# Designing a minibinder for SH3 domain-binding glutamic acid-rich-like protein 1

A lone cysteine, flanked by serines, sits in a loop of SH3 domain-binding glutamic acid-rich-like protein 1. That loop, together with neighboring loops and helices, forms the site for our 71-residue helical minibinder. Every complex discussed here is a computed model, and every binding outcome is a prediction rather than a measurement.

Target sequence: MGPSLPSHPGHAPFSGRLRPLLAPSHAHPPQSLHQPPRMGIKVYIASSSCSTAMKKQQQDVLGFLEANKIEFEEIDIAANEENRKWMRENVPKESRPATGNPLPPRIFNDSRYLGDYEAFFEARENNAVYAFLGLTAPPGSKEAEALAKQQA

Starting binder: SAERERELRKLRIALREEERGYVTLQREMAAALRASSSEAGRAKIRTDYNQRLDFKADLMRGYRKDIALLQ

The predicted pose of the binder on its target:
Amino acid sequence: MGPSLPSHPGHAPFSGRLRPLLAPSHAHPPQSLHQPPRMGIKVYIASSSCSTAMKKQQQDVLGFLEANKIEFEEIDIAANEENRKWMRENVPKESRPATGNPLPPRIFNDSRYLGDYEAFFEARENNAVYAFLGLTAPPGSKEAEALAKQQA
Amino acid sequence: SAERERELRKLRIALREEERGYVTLQREMAAALRASSSEAGRAKIRTDYNQRLDFKADLMRGYRKDIALLQ
């Protein structure tokens, strides 16, 4: 029984049970493929959106991260104005829609903007999601094999 | 163009989905307020639900703006 503290999510297991994506100010610890990321992957989402397209995009991102055991923090903007404001202010202007406010999902590493759903989807199509996240691809993965071929 | 018409259709569907969700959320808030037995509980309910409603209003404004630009 043990850790119990994080409340149990109702269904999807993409909750923040991995709460410590914290990376203390360690300068350069060695990383392994299964260690939590030192810089802290955060995915901004809207938990109560009724948009079918937005819900699917969010689930695609979160589902991929969970299936590959990539640690991340889920940041909800639907019931938290501070999170919503932060996301809007920290998505770079060149990555904002010309006509509106940026929509979730949005992916950050700590405070560094990584991209939106299109960027994530394109990285996945190119077997480059770990590189997109700033992580090392696991040995034996399609991404690790693709990288090895490019370097050969 | 067919591409523009498809994009308009997607935006209109998303707008309708959020409009219906907005009304549903208002009804849920009213029910939660009626079921609450304390003023502190009601204040928390109002805060939580109003933030979600404000978010939906933001989404609807963005969709309406995008629709107007593509029409």

Each candidate carries one or more binder mutations and is compared with the parent sequence, meaning the best design so far.

## F55M

Can methionine stand in for Phe55 in the binder's second helix? Predicted binding is reduced. In the parent sequence, the ring rests against the target's Ala46, Ile77, Ala78 and Arg84, whereas the candidate cannot be placed with confidence. Methionine is also hydrophobic, so this patch may need the broad, rigid face of a ring.

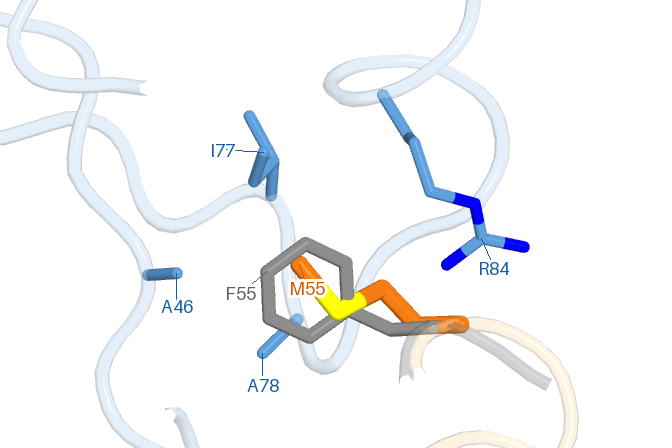
F55M beside target Ala46, Ile77, Ala78 and Arg84, with the old side chain in gray, the new one in orange and target residues in blue. Here and below, any dashes link polar atoms that lie close in one sampled model; only those that persist from model to model count as bonds in the text.

## E18K

What happens when E18K reverses a charge in the first helix? The candidate is predicted to bind far worse. Glu18 lies against target Cys50 and hydrogen-bonds to Ser49 and the backbone of Cys50 and Ser51. Lysine gives no reliable pose, plausibly because it cannot accept hydrogen bonds from the loop as a carboxylate can.

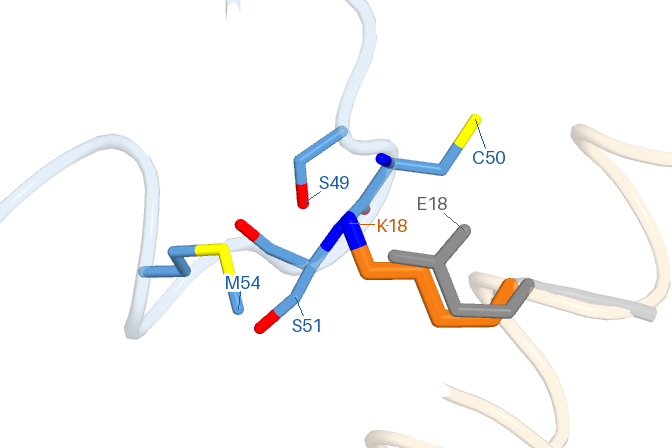
E18K overlaid on the parent pose, near target Ser49, Cys50 and Ser51.

## Q51W + F55D

Suppose the second helix takes a tryptophan at 51 and an aspartate at 55? Together they are expected to hurt binding badly. Gln51 had leaned on target Ala79, and the new complex is too uncertain to interpret. A charge in Phe55's largely nonpolar patch is a likely liability, though tryptophan's bulk could also contribute.

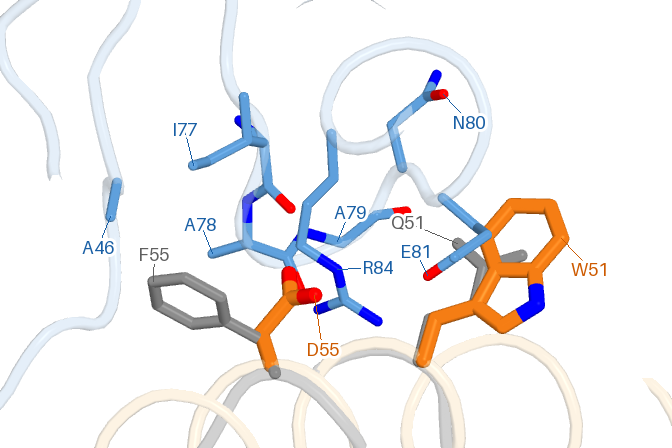
Q51W + F55D overlaid on the parent pose, near target Ile77, Ala78, Ala79 and Arg84.

## F55L + L59Q

How does the binder fare with leucine at 55 and glutamine one turn along? Predicted binding is sharply reduced, and no dependable pose emerges. The pair removes the Phe55 ring and puts a polar group in place of Leu59, which grazed target Met54 and Leu103. Either change could weaken hydrophobic packing.

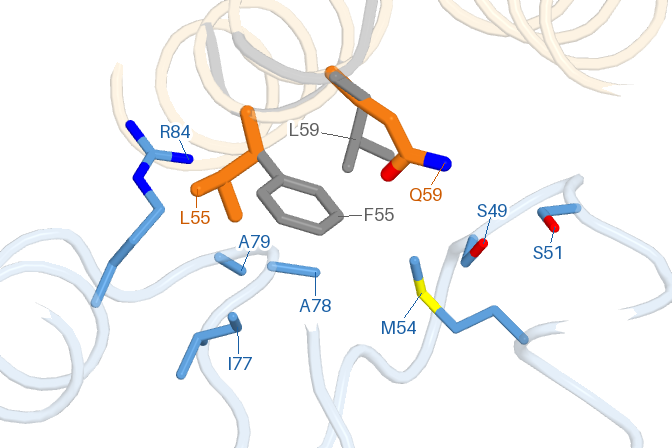
F55L + L59Q overlaid on the parent pose, near target Met54, Ile77, Ala78 and Arg84.

## E17D + Q51F + D58Y

What about a shorter acid at 17, with aromatic rings at 51 and 58? This combination is predicted to impair binding. In the parent sequence, Glu17 hydrogen-bonds to target Thr52, Gln51 touches Ala79, and Asp58 forms a salt bridge with Arg88. Aspartate has less reach and tyrosine lacks the charge, but with no trustworthy pose and several changes, the cause stays open.

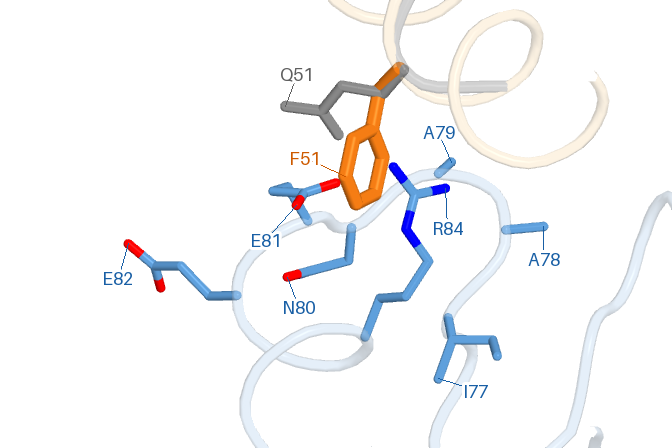
Q51F, from E17D + Q51F + D58Y, overlaid on the parent pose near target Ala79, Asn80 and Glu81.

## R52H

Does it matter if the binder's Arg52 becomes histidine? Predicted binding is improved. Arginine packed only on target Ala79, while histidine nestles against Ser48, Ala78 and Ala79 and hydrogen-bonds to Ser48. The binder's Glu18 also gains packing on target Ser49. A compact polar ring seems well suited to these small residues, and R52H enters the parent sequence.

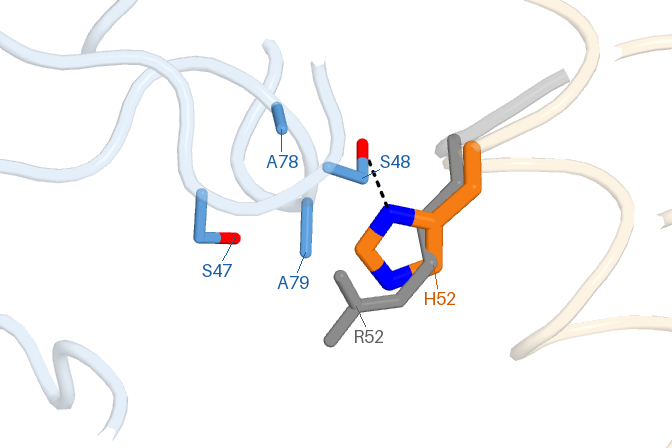
R52H beside target Ser48, Ala78 and Ala79.

## E17N

Will asparagine serve in place of the binder's Glu17? E17N is predicted to diminish binding greatly. Glutamate rests on target Ser51 and hydrogen-bonds to both the side chain and backbone of Thr52, while the candidate has no convincing placement. Asparagine is shorter and neutral, so reach, charge or both may matter.

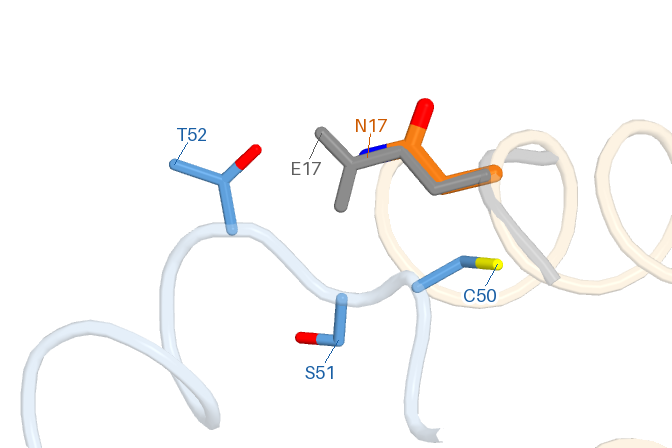
E17N overlaid on the parent pose, near target Cys50, Ser51 and Thr52.

## E28Q + M29F + D66E

What comes of changing neighbors 28 and 29 while lengthening the acid at 66? The candidate is predicted to bind better, and all three mutations are kept. The contacts do not explain why. Positions 28 and 29 have no steady hold on the target before or after, and Glu66 trades aspartate's hydrogen bond to target Thr99 for a light touch on Pro97, Ala98 and Thr99.

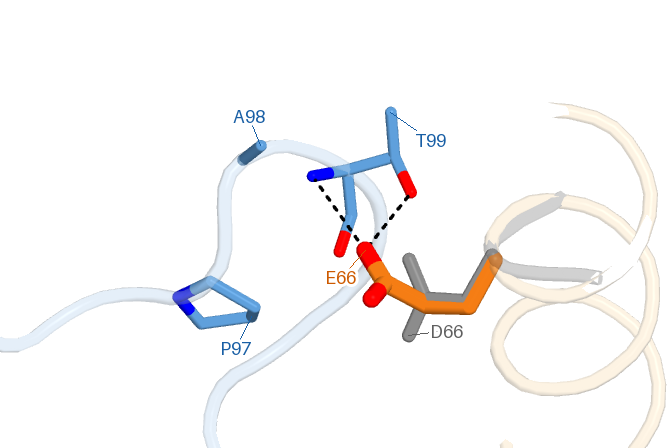
D66E, from E28Q + M29F + D66E, near target Pro97, Ala98 and Thr99, with the old binder overlaid on the new pose.

## L25F + D54S

And if we enlarge residue 25 and shrink residue 54? The pair is expected to help, and both join the parent sequence. Asp54 only brushed target Arg84, whereas Ser54 hydrogen-bonds to it. Neither residue at 25 makes steady target contact here. The new bond is a plausible contributor, but neither mutation can be credited alone.

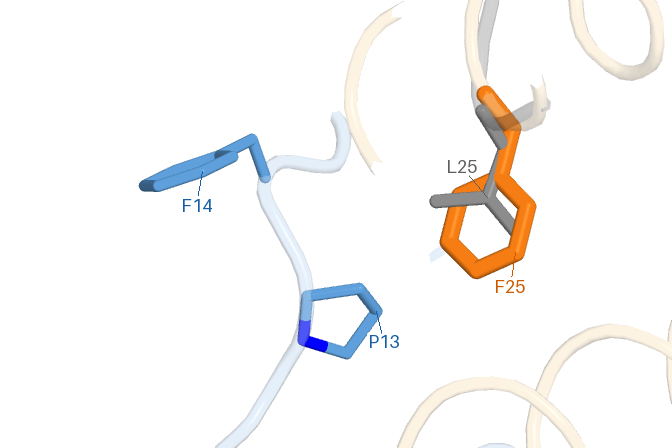
L25F, from L25F + D54S, near target Pro13 and Phe14, with the old binder overlaid on the new pose.

## E18A

What if the binder's Glu18 is trimmed to alanine? Predicted binding is much reduced, with no reliable pose. A methyl group can make none of glutamate's hydrogen bonds to target Ser49, Cys50 and Ser51. Since alanine adds no positive charge, losing those bonds may account for the lysine result as well.

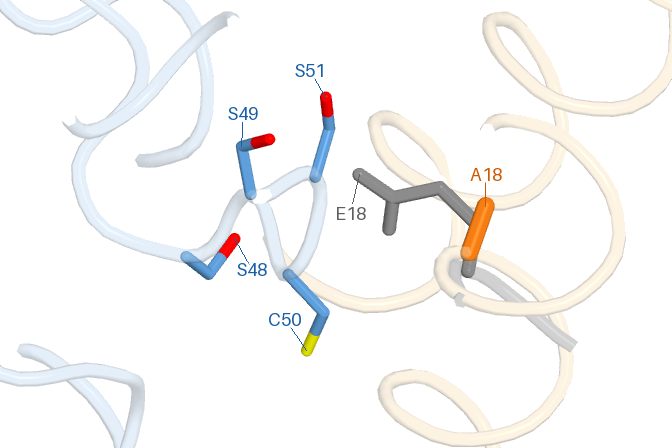
E18A overlaid on the parent pose, near target Ser49, Cys50 and Ser51.

## H52Q + F55L

Can glutamine and leucine replace the rings at 52 and 55? This candidate is predicted to bind much worse. Gln52 still touches target Ser48 but loses histidine's hydrogen bond and its packing on Ala78 and Ala79. Leu55 keeps Ile77, Ala78 and Arg84 but loses Ala46. The binder shifts, and its Gln51 no longer hydrogen-bonds to the backbone of target Glu81. Similar polarity apparently cannot make up for the changed shapes.

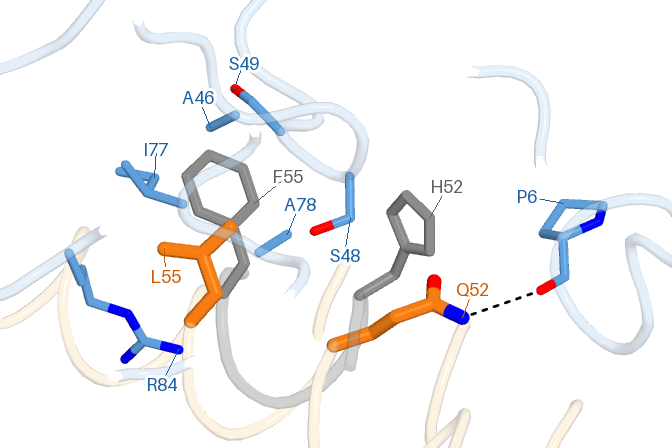
H52Q + F55L beside target Ala46, Ser48, Ile77, Ala78 and Arg84.

## F25V

How does valine do at position 25? F25V is predicted to impair binding. The pose moves, yet neither side chain touches the target steadily, so direct contacts offer no explanation. Valine's smaller size or weaker preference for helices might alter the binder's own structure.

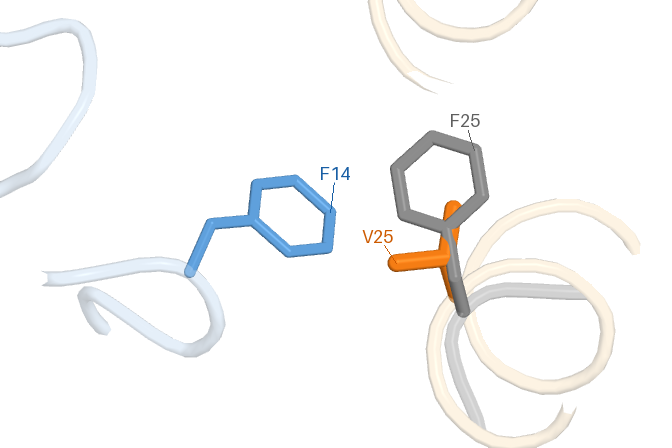
F25V near target Phe14, with the old binder overlaid on the new pose.

## E17R + E18N + K44Q

What follows from replacing both adjacent glutamates, along with Lys44? Predicted binding is steeply reduced, and the binder's placement becomes uncertain. Lys44 had no lasting target contact, while the glutamates hydrogen-bonded along the target from Ser49 to Thr52. Their loss is the likelier cause, given the earlier single mutations at 17 and 18.

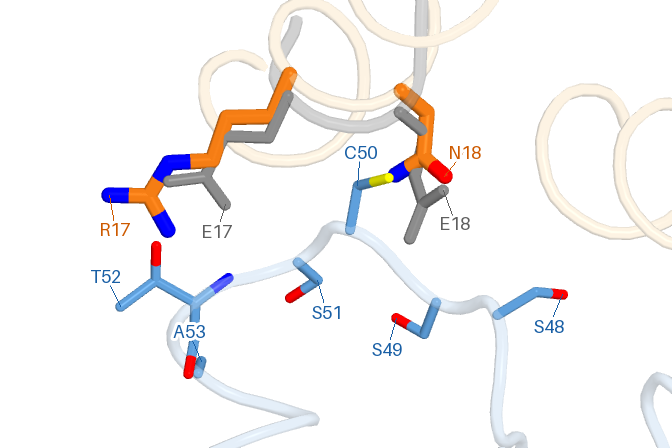
E17R + E18N, from the candidate that also carries K44Q, overlaid on the parent pose near target Ser49, Cys50, Ser51 and Thr52.

## Q28Y + S54W + K56E

What do aromatic rings at 28 and 54 do alongside a charge reversal at 56? They are expected to hurt binding severely. In a shifted pose, Tyr28 picks up target Pro9, but Trp54 merely skims Arg84, where serine had a hydrogen bond. Glu56 loses lysine's bond to the backbone of target Ser48, probably because a carboxylate cannot donate to a carbonyl. The new packing seems a poor trade for those bonds.

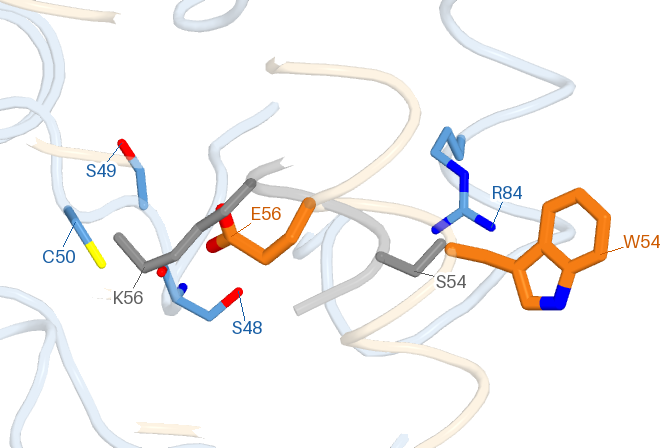
S54W + K56E, from the candidate that also carries Q28Y, beside target Ser48, Ser49, Cys50 and Arg84.

## F25L + H52Q + E66K

Suppose leucine returns at 25, with glutamine at 52 and lysine at 66? The set is predicted to diminish binding markedly and yields no credible pose. His52 had engaged target Ser48, Ala78 and Ala79, while Glu66 grazed Pro97 and Thr99 and Phe25 had no steady contact. Losing histidine is a reasonable suspect, although H52Q is never tested alone.

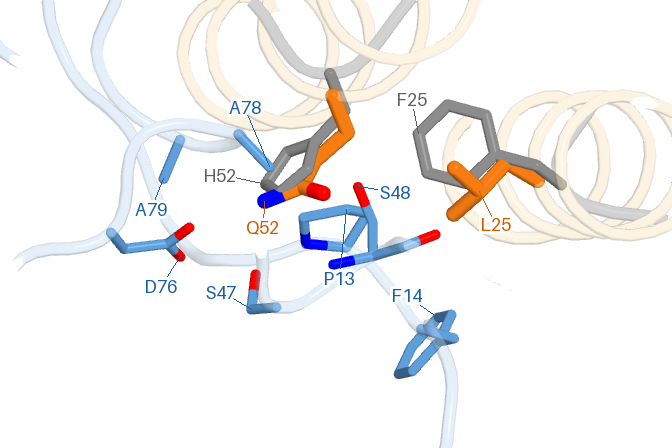
F25L + H52Q, from the candidate that also carries E66K, overlaid on the parent pose near target Phe14, Ser48, Ala78 and Ala79.

## L59F

What does phenylalanine do in place of the binder's Leu59? It is predicted to boost binding, and it is kept. Leucine packed on target Met54 alone, whereas the ring also reaches Ile77, Arg84, Asn101, Leu103 and Pro104, apparently filling a largely hydrophobic hollow. As the pose adjusts, the binder's Phe55 gains target Ser49, its Glu66 settles on Pro97, and its Asp58 forms a backbone hydrogen bond with Asn101.

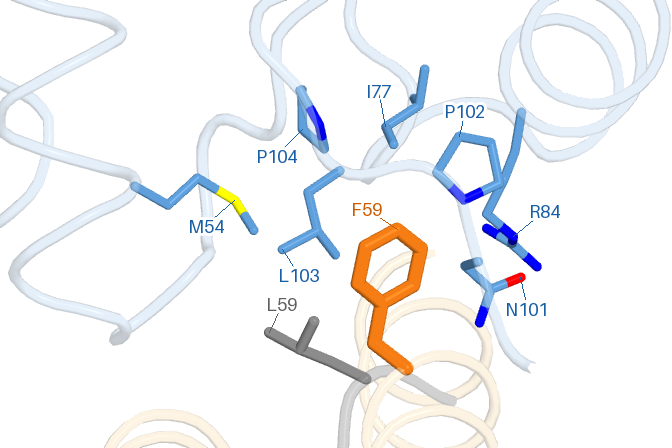
L59F beside target Met54, Ile77, Arg84, Asn101, Leu103 and Pro104.

## The resulting design

The best design carries L25F + E28Q + M29F + R52H + D54S + L59F + D66E. It is predicted to bind far better than the starting binder, and its interface is modeled with confidence.

Final binder: SAERERELRKLRIALREEERGYVTFQRQFAAALRASSSEAGRAKIRTDYNQHLSFKADFMRGYRKEIALLQ

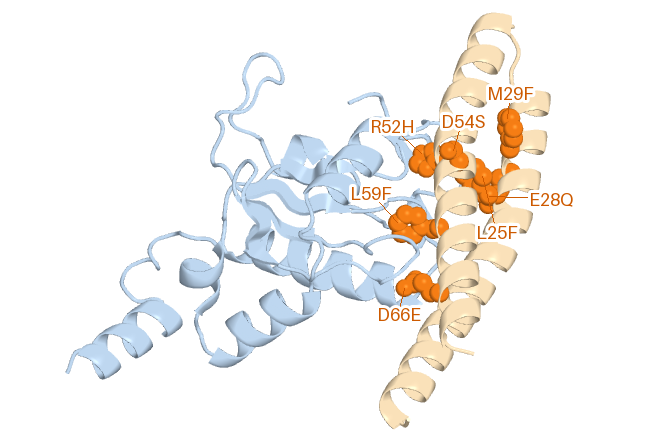
The final complex, with the target in pale blue, the binder in pale orange and side chains that differ from the start as orange spheres.

## What this target wants

The predictions favor glutamates at binder positions 17 and 18, long enough to hydrogen-bond along the target's Ser49 to Thr52. On the second helix they favor rings: His52 against target Ser48, Ala78 and Ala79, Phe55 against Ala46, Ser49, Ala78 and Arg84, and Phe59 in the hollow lined by Met54, Ile77, Leu103 and Pro104.

Polar support, never tested singly, comes from the binder's Ser54 bonding to target Arg84, Lys56 bonding to the Ser48 backbone, and Asp58 forming salt bridges with Arg84 and Arg88. At the edges, binder residues Lys65, Glu66 and Leu69 rest on target Thr99, while Phe25, preferred over valine, packs on target Leu5 in the final model.

The models argue against shortening or neutralizing the binder's Glu17 and Glu18, and against swapping Phe55 for a nonaromatic side chain. They also caution against added bulk at 51, 54 or 58 and glutamine at 52 or 59, though those changes appear only in combinations.